Designing a nanobody against a Caballeronia DUF1488 family protein

The target is a DUF1488 family protein from Caballeronia, or possibly one domain of it. The binder is a 119-residue nanobody.

Target sequence: MDIRISADAVVSGDSSFVIFDAHFRERSVQCSIARATLLQYVWAPSGASDAQLLKSFFDGRKRIEAIVCRKLLATQGEAVGLSMSDFAR

Starting nanobody: QVKLQESGGGLVQPGGSLRLSCASSVPVSSIDMMGWYRQAPGKQRELVAGIKRDGSTHYADSVKGRFTISRDDAKNTVFLQMNSLTTEDTAVYYCNAALEILDDYYDYWGQGTQVTVSS

Computed backbone of the complex, before any changes:
């Protein structure tokens, strides 16, 4: 899989998203994943602090990388937001 | 290709119990995240319960204390014991497995099993 999430992800100011960069095919793409998606599909704790949310994000990064890769292949690879539908069938 | 087969769904009265099973074609001890999700008509699919490779468990707030997830490595099966069922638990229940195979990460879903809680 030709994708890698950078280590410098941050939680958005309103705590609604984790914002991160993904390196894909010699490109760096800014991505985001919603808090609700991390709770449901990466199993971040209910009521997670920003630090807990980031920990859950990195613990689940391989699953997130796979979804980002598939979504970038399906589009022209610009700024990608991950939602619950990206993890469900 | 990992295959997941759910069973144990059905019709039950409020206050009743059901036990769901999800049989895996690969050792469940090799699966990073294995869990149950449910979807009621017109609603988004939601997490019910999950179990990680290290045995740690996670529950939706709406099912804590009523549902128990467990894993039987010898049977390659994950179970969901559902007690004190209410009509709000009516949904199709899906088994999900997420794991790494040959440096790629994959998600697999079962076909779903219907749980109906009705008097």
């Amino acid at each position: 899989m030709d994708i890698r999430i950078s280590a410098d992800a941050v939680v958005s100011g309103d705590s609604s998203f984790v914002i991160f960069d993904a390196h894909f095919r010699e490109r760096s793409v800014q991505c985001s994943i919603a808090r609700a998606t991390l709770l449901q599909y990466v199993w971040a704790p209910s009521g997670a602090s920003d630090a807990q949310l980031l920990k859950s994000f990195f613990d689940g990064r391989k699953r997130i990388e796979a979804i980002v890769c598939r979504k970038l292949l399906a589009t022209q690879g610009e700024a990608v937001g991950l939602s619950m539908s990206d993890f469900a069938r | 290709q990992v295959k997941l087969q759910e069973s144990g769904g059905g019709l039950v009265q409020p206050g009743g119990s059901l036990r769901l099973s999800c049989a895996s074609s690969v050792p469940v001890s090799s699966i990073d995240m294995m869990g149950w999700y449910r979807q009621a008509p017109g609603k988004q699919r939601e997490l019910v319960a999950g179990i990680k490779r290290d045995g740690s468990t996670h529950y939706a707030d709406s099912v804590k204390g009523r549902f128990t997830i467990s894993r039987d490595d010898a049977k390659n099966t994950v179970f969901l014991q559902m007690n004190s069922l209410t009509t709000e638990d009516t949904a199709v229940y899906y088994c999900n497995a997420a794991l790494e195979i040959l440096d790629d990460y994959y998600d697999y879903w079962g076909q779903g099993t219907q749980v109906t809680v009705s008097s």

Numbering runs sequentially along each chain, not by an antibody scheme. The site includes the target's helical Gln40, Tyr41 and Val42 and the adjoining loop's Trp43, which mainly meet the nanobody's framework, CDR1 and CDR2. Beside them, the target's helical Lys62 and Arg63 face CDR3.

All structures and binding changes here come from computer prediction, not from experiment. Each trial makes one mutation in the working design, the best so far, and is compared with it.

Trial 1. The binder's Met34, in CDR1, only grazes the target's Trp43. What does p.Met34Leu do? Prediction: Affinity stays about level. Leucine makes the same faint contact, so one hydrophobic side chain seems to serve as well as the other. Met34 stays.

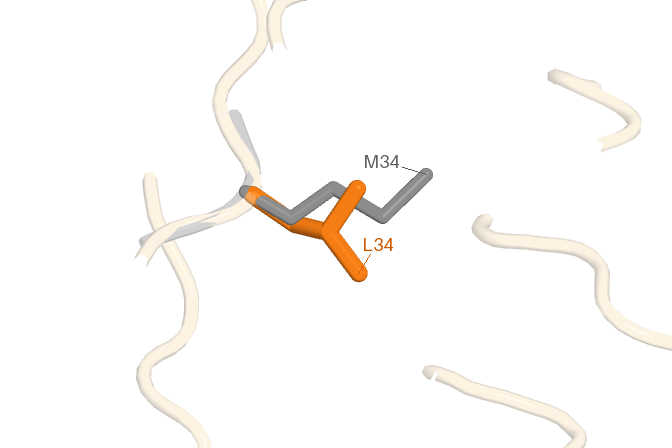
Close-up of p.Met34Leu, with no target residue near enough to draw; in these views the old side chain is gray, the new one orange and target residues blue. Throughout, dashed lines are the polar contacts of just the one model drawn; the discussion ignores those that don't recur across predictions.

Trial 2. In CDR3, the binder's Tyr105 rests against the target's Lys62 and Arg63. How does p.Tyr105Arg fare? Prediction: Binding is essentially unchanged, and tyrosine is kept. Arginine gives up that packing and merely brushes the target's Ala66. The contacts do not explain why this costs so little.

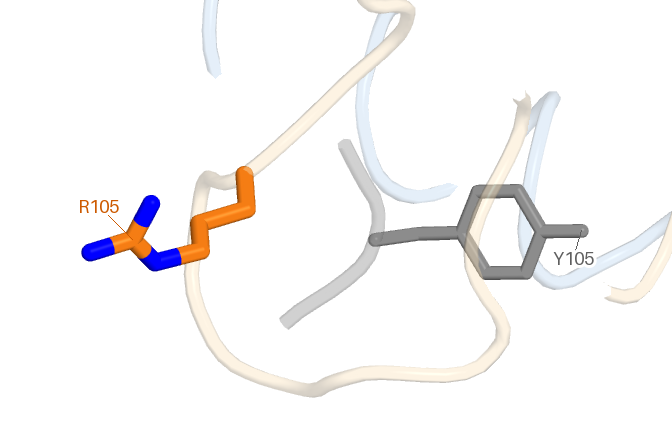
The p.Tyr105Arg site, with the old binder laid onto the new pose and no target residue near enough to draw.

Trial 3. The binder's Ile51, in CDR2, lies at the fringe of the target's Trp43. What follows from p.Ile51Ser? Prediction: Affinity holds steady. The small, polar serine is just as marginal a contact, suggesting that this side chain adds little to the interface. Ile51 remains.

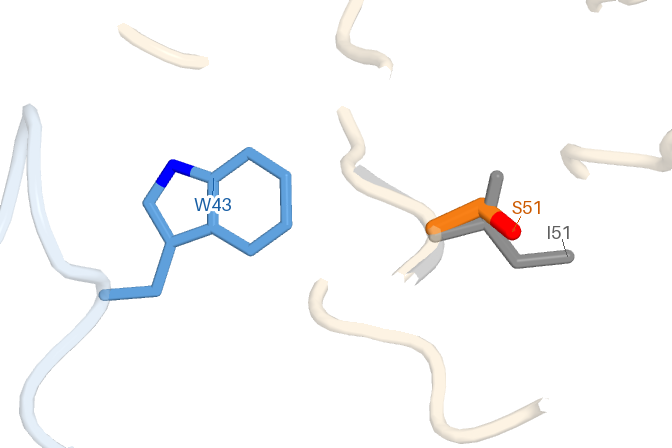
Close-up of p.Ile51Ser with the target's Trp43.

Trial 4. The binder's Asp103, in CDR3, hardly reaches the target's Met1. What happens with p.Asp103Asn? Prediction: There is no real change in affinity. Asparagine keeps the shape and the glancing contact, so the negative charge appears dispensable. The mutation is not adopted.

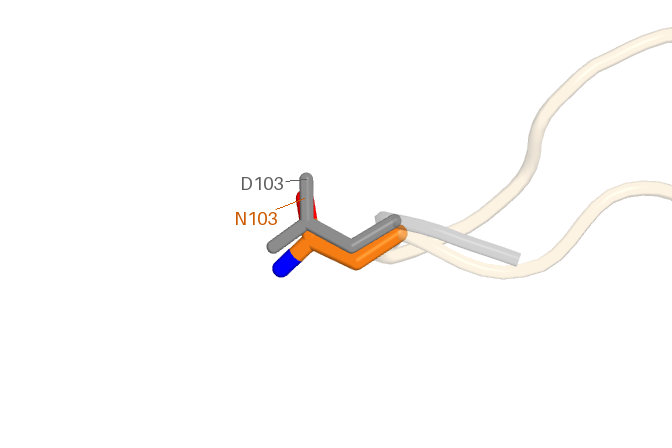
The p.Asp103Asn site, with no target residue near enough to draw.

Trial 5. The binder's Gly50, in CDR2, lightly touches the target's Trp43. What is the effect of p.Gly50Asn? Prediction: Affinity falls sharply, and no reliable bound arrangement emerges. The binder's Met33, Leu47, Lys52 and His58 normally surround that tryptophan, and an added side chain may take up the room it needs. Glycine stays.

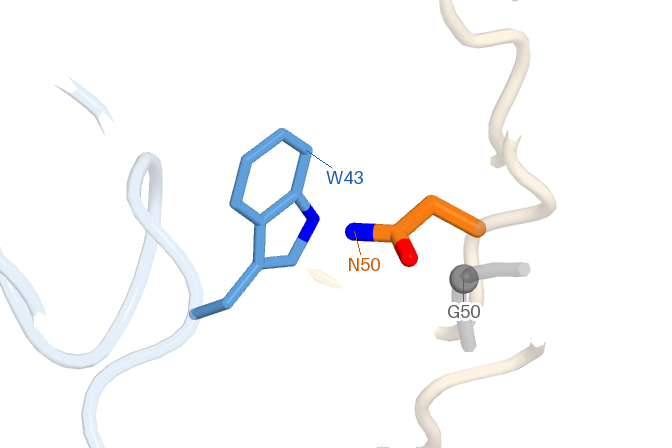
Close-up of p.Gly50Asn with the target's Trp43.

Trial 6. At the same glycine beside the target's Trp43, what does the hydrophobic p.Gly50Leu do? Prediction: It greatly impairs binding and is discarded. Again the complex cannot be placed with confidence. Since polar and nonpolar replacements both fare badly, bulk is the likelier cause, though glycine's backbone flexibility could also matter.

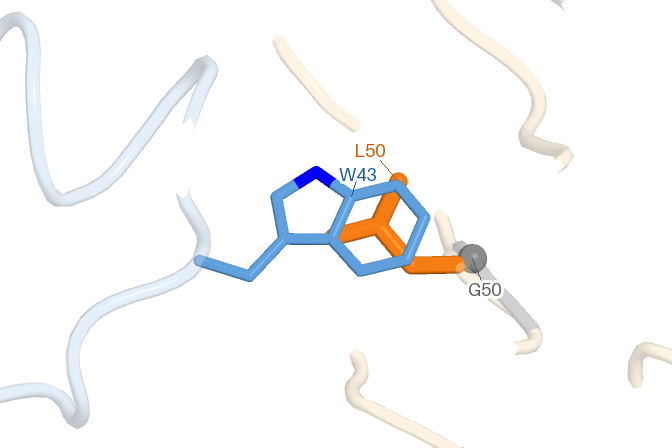
The p.Gly50Leu variant laid onto the earlier design's pose, with the target's Trp43.

Trial 7. The binder's Asp104, in CDR3, hydrogen-bonds to the backbone of the target's Met1. How does p.Asp104Ser compare? Prediction: Affinity is much the same. Serine finds no lasting target contact, so this bond to the chain's end seems expendable here. As in trials 1, 3 and 4, the binder's Asp107 also stops packing against the target's Arg63, without evident cost. The starting sequence remains the working design.

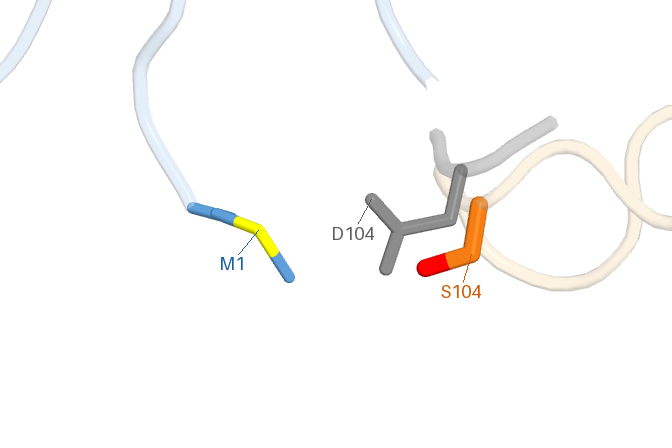
Close-up of p.Asp104Ser with the target's Met1.

Trial 8. The binder's Asp107, in CDR3, lies against the target's Arg63 and forms a salt bridge with it. What comes of p.Asp107Thr? Prediction: Affinity rises, and Thr107 enters the working design. Threonine hydrogen-bonds to the target's Arg63 and Phe87 backbone and packs against its Ala88. Other contacts shift: the binder's Asp104 gains a salt bridge to the target's Arg70, while the binder's Asn96 and Ala98 let go of Arg63. A neutral, partly nonpolar side chain may suit this spot better than a charge.

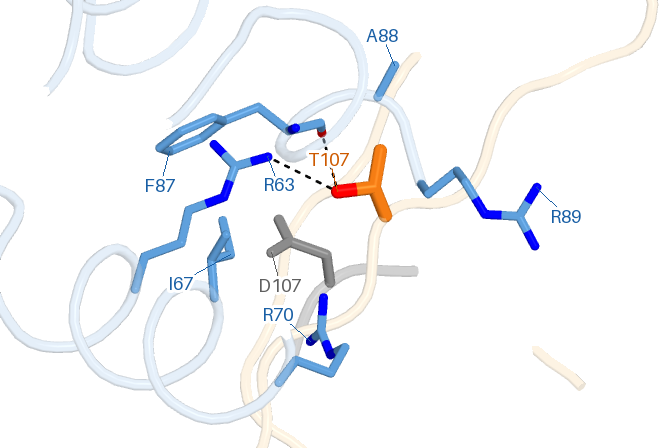
Close-up of p.Asp107Thr with the target's Arg63, Ile67, Arg70, Phe87, Ala88 and Arg89.

Trial 9. The binder's Thr107 now touches the target's Arg63, Phe87 and Ala88. Where does p.Thr107Ile lead? Prediction: Binding improves, and Ile107 is carried forward. Isoleucine trades threonine's hydrogen bonds for packing against the target's Arg63 and Ile67, probably covering a hydrophobic patch formed by Ile67 and the arginine's carbon chain. The binder's Asn96 regains its bond to Arg63, and its framework Arg45 bonds to the target's Ala88 backbone. The salt bridge to the target's Arg70 disappears.

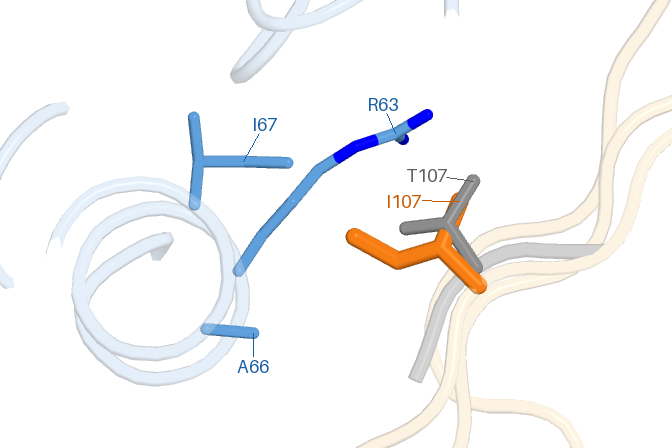
The p.Thr107Ile site, old binder laid onto the new pose, with the target's Arg63, Ala66 and Ile67.

Trial 10. In this working design, the binder's Tyr105 packs against the target's Lys62, Arg63 and Ala66. What does p.Tyr105Trp bring? Prediction: Affinity falls steeply, so tyrosine stays. Tryptophan keeps Arg63 and makes a backbone hydrogen bond to the target's Arg70, but leaves Lys62 and Ala66. The bonds from the binder's Arg45 and Asn96 also vanish, suggesting that the larger ring pushes the interface out of register.

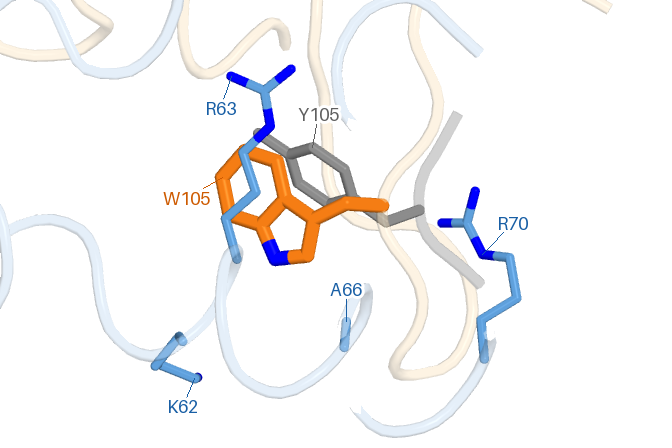
The p.Tyr105Trp site, old binder laid onto the new pose, with the target's Lys62, Arg63, Ala66 and Arg70.

Trial 11. How does the smaller replacement p.Tyr105Val perform where tyrosine meets the target's Lys62, Arg63 and Ala66? Prediction: It severely impairs binding and is dropped. Valine still touches Lys62 and Arg63 but misses Ala66. A short, branched side chain probably cannot cover this helix face as a flat ring does.

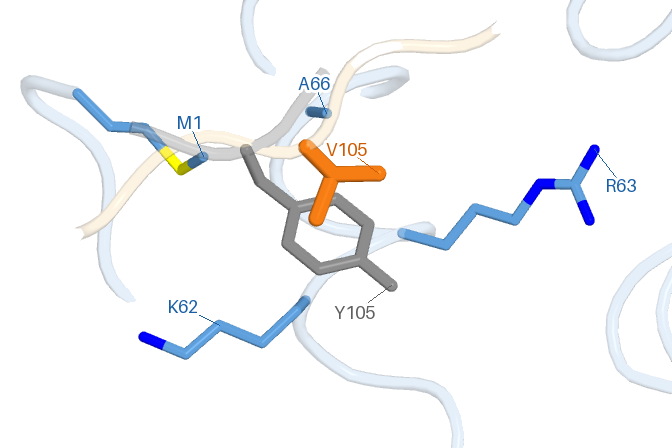
Close-up of p.Tyr105Val with the target's Met1, Lys62, Arg63 and Ala66.

Trial 12. With Ile107 in the binder, and its Tyr105 on those same target residues, what does p.Tyr105Arg do now? Prediction: Affinity falls, and tyrosine is retained. Arginine packs against the target's Met1, Lys62 and Ala66 and forms a salt bridge with its Glu65, but loses Arg63. This mutation was neutral in trial 2, so tyrosine's fit may matter more once Ile107 is present.

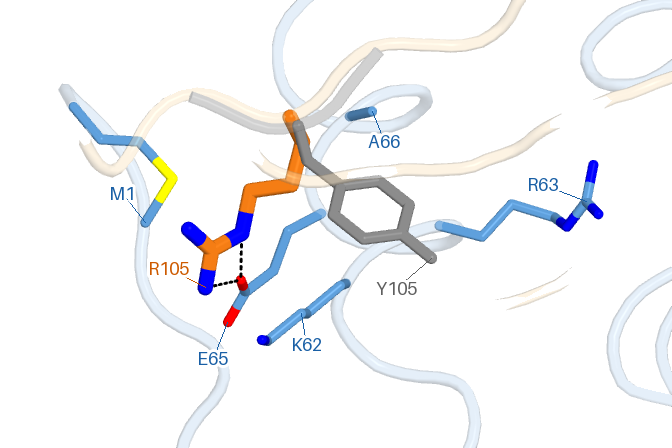
Close-up of p.Tyr105Arg with the target's Met1, Lys62, Arg63, Glu65 and Ala66.

Trial 13. The binder's Asp104 bonds to the target's Met1 backbone in this design too. What results from p.Asp104Val? Prediction: Affinity drops a long way, and aspartate stays. Valine has no stable target contact, and the binder's Asp61 loses its bond to the target's Ser46. Serine gave up the Met1 bond harmlessly, so valine's branched, nonpolar shape may disturb the loop. However, serine was tried before Ile107 arrived, which clouds the comparison.

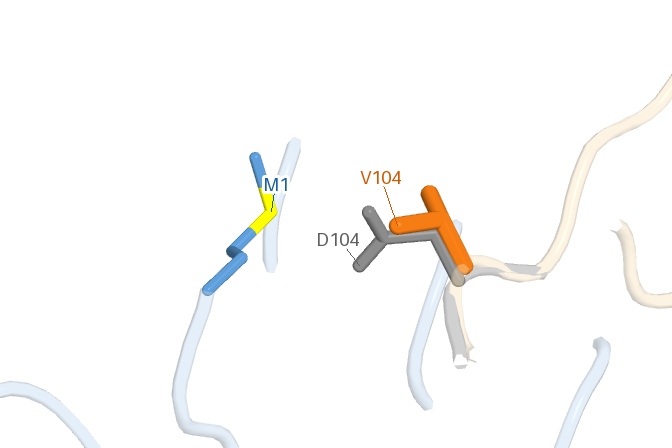
Close-up of p.Asp104Val with the target's Met1.

Trial 14. What happens when p.Tyr105Phe removes just the hydroxyl from the binder's ring on the target's Lys62, Arg63 and Ala66? Prediction: Binding is impaired, though less than with valine or tryptophan. Phenylalanine holds Lys62 and Arg63 but not Ala66. The hydroxyl may help seat the ring, although it shows no hydrogen bond to the target. Tyr105 remains.

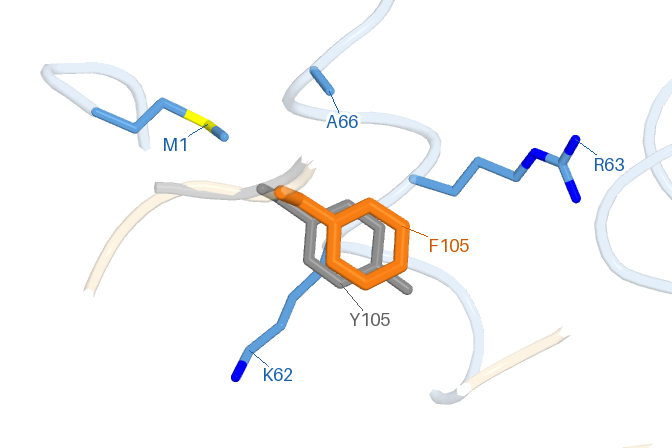
Close-up of p.Tyr105Phe with the target's Met1, Lys62, Arg63 and Ala66.

Trial 15. The binder's Ile107 nestles against the target's Arg63 and Ile67. How does p.Ile107Pro turn out? Prediction: Affinity falls, and isoleucine is kept. Proline packs against the target's Ala88 and Arg89 instead, and the bonds from the binder's Arg45 and Asn96 are lost. Its rigid ring probably redirects CDR3 away from the hydrophobic patch, and new contacts with the target's Arg70 do not compensate.

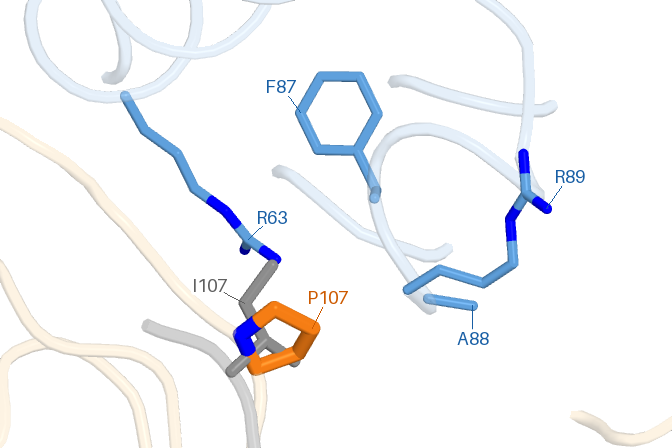
The p.Ile107Pro site, old binder laid onto the new pose, with the target's Arg63, Phe87, Ala88 and Arg89.

Trial 16. Where the binder's Tyr105 spans the target's Lys62, Arg63 and Ala66, what does the polar p.Tyr105Asn do? Prediction: Affinity falls markedly, and the mutation is set aside. Asparagine touches Lys62 and Ala66 and hydrogen-bonds to the target's Glu65, but loses Arg63. As with arginine, a polar link to Glu65 seems a poor exchange for tyrosine's broad packing.

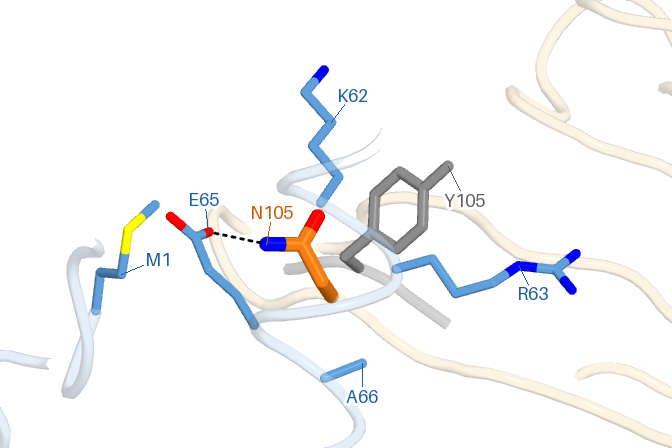
Close-up of p.Tyr105Asn with the target's Met1, Lys62, Arg63, Glu65 and Ala66.

The best design overall comes from trial 9 and differs from the start only by p.Asp107Ile. Its interface is modelled with confidence, and its predicted affinity is far higher.

Final nanobody: QVKLQESGGGLVQPGGSLRLSCASSVPVSSIDMMGWYRQAPGKQRELVAGIKRDGSTHYADSVKGRFTISRDDAKNTVFLQMNSLTTEDTAVYYCNAALEILDDYYIYWGQGTQVTVSS

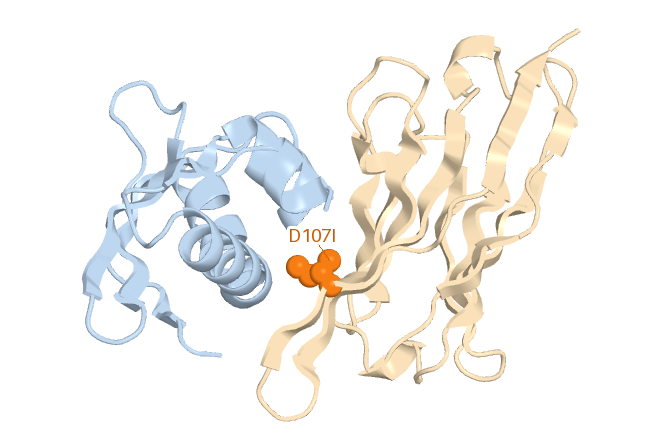
The whole final complex, target pale blue and binder pale orange, with the side chain that differs from the start as orange spheres.

What does this target want from a binder? The predictions favor room for the target's Trp43, enclosed by the binder's Met33, Tyr37, Leu47, Lys52 and His58, with glycine at binder position 50. The binder's Tyr37 and Trp109 also pack against the target's Tyr41, and its Glu100 pairs with the target's Lys62, though these binder residues go untested.

Along the target's Lys62 to Ile67 helix, the predictions favor close packing over added salt bridges. Binder position 107 does best with hydrophobic isoleucine, and position 105 then prefers tyrosine, the only residue tried there that spans the target's Lys62, Arg63 and Ala66 together. Binder positions 34, 51 and 103 tolerate the mutations tried in the starting design. The predictions argue against added bulk at binder position 50, valine at 104, proline at 107, and trading the packing of Tyr105 for polar contacts with the target's Glu65 or Arg70.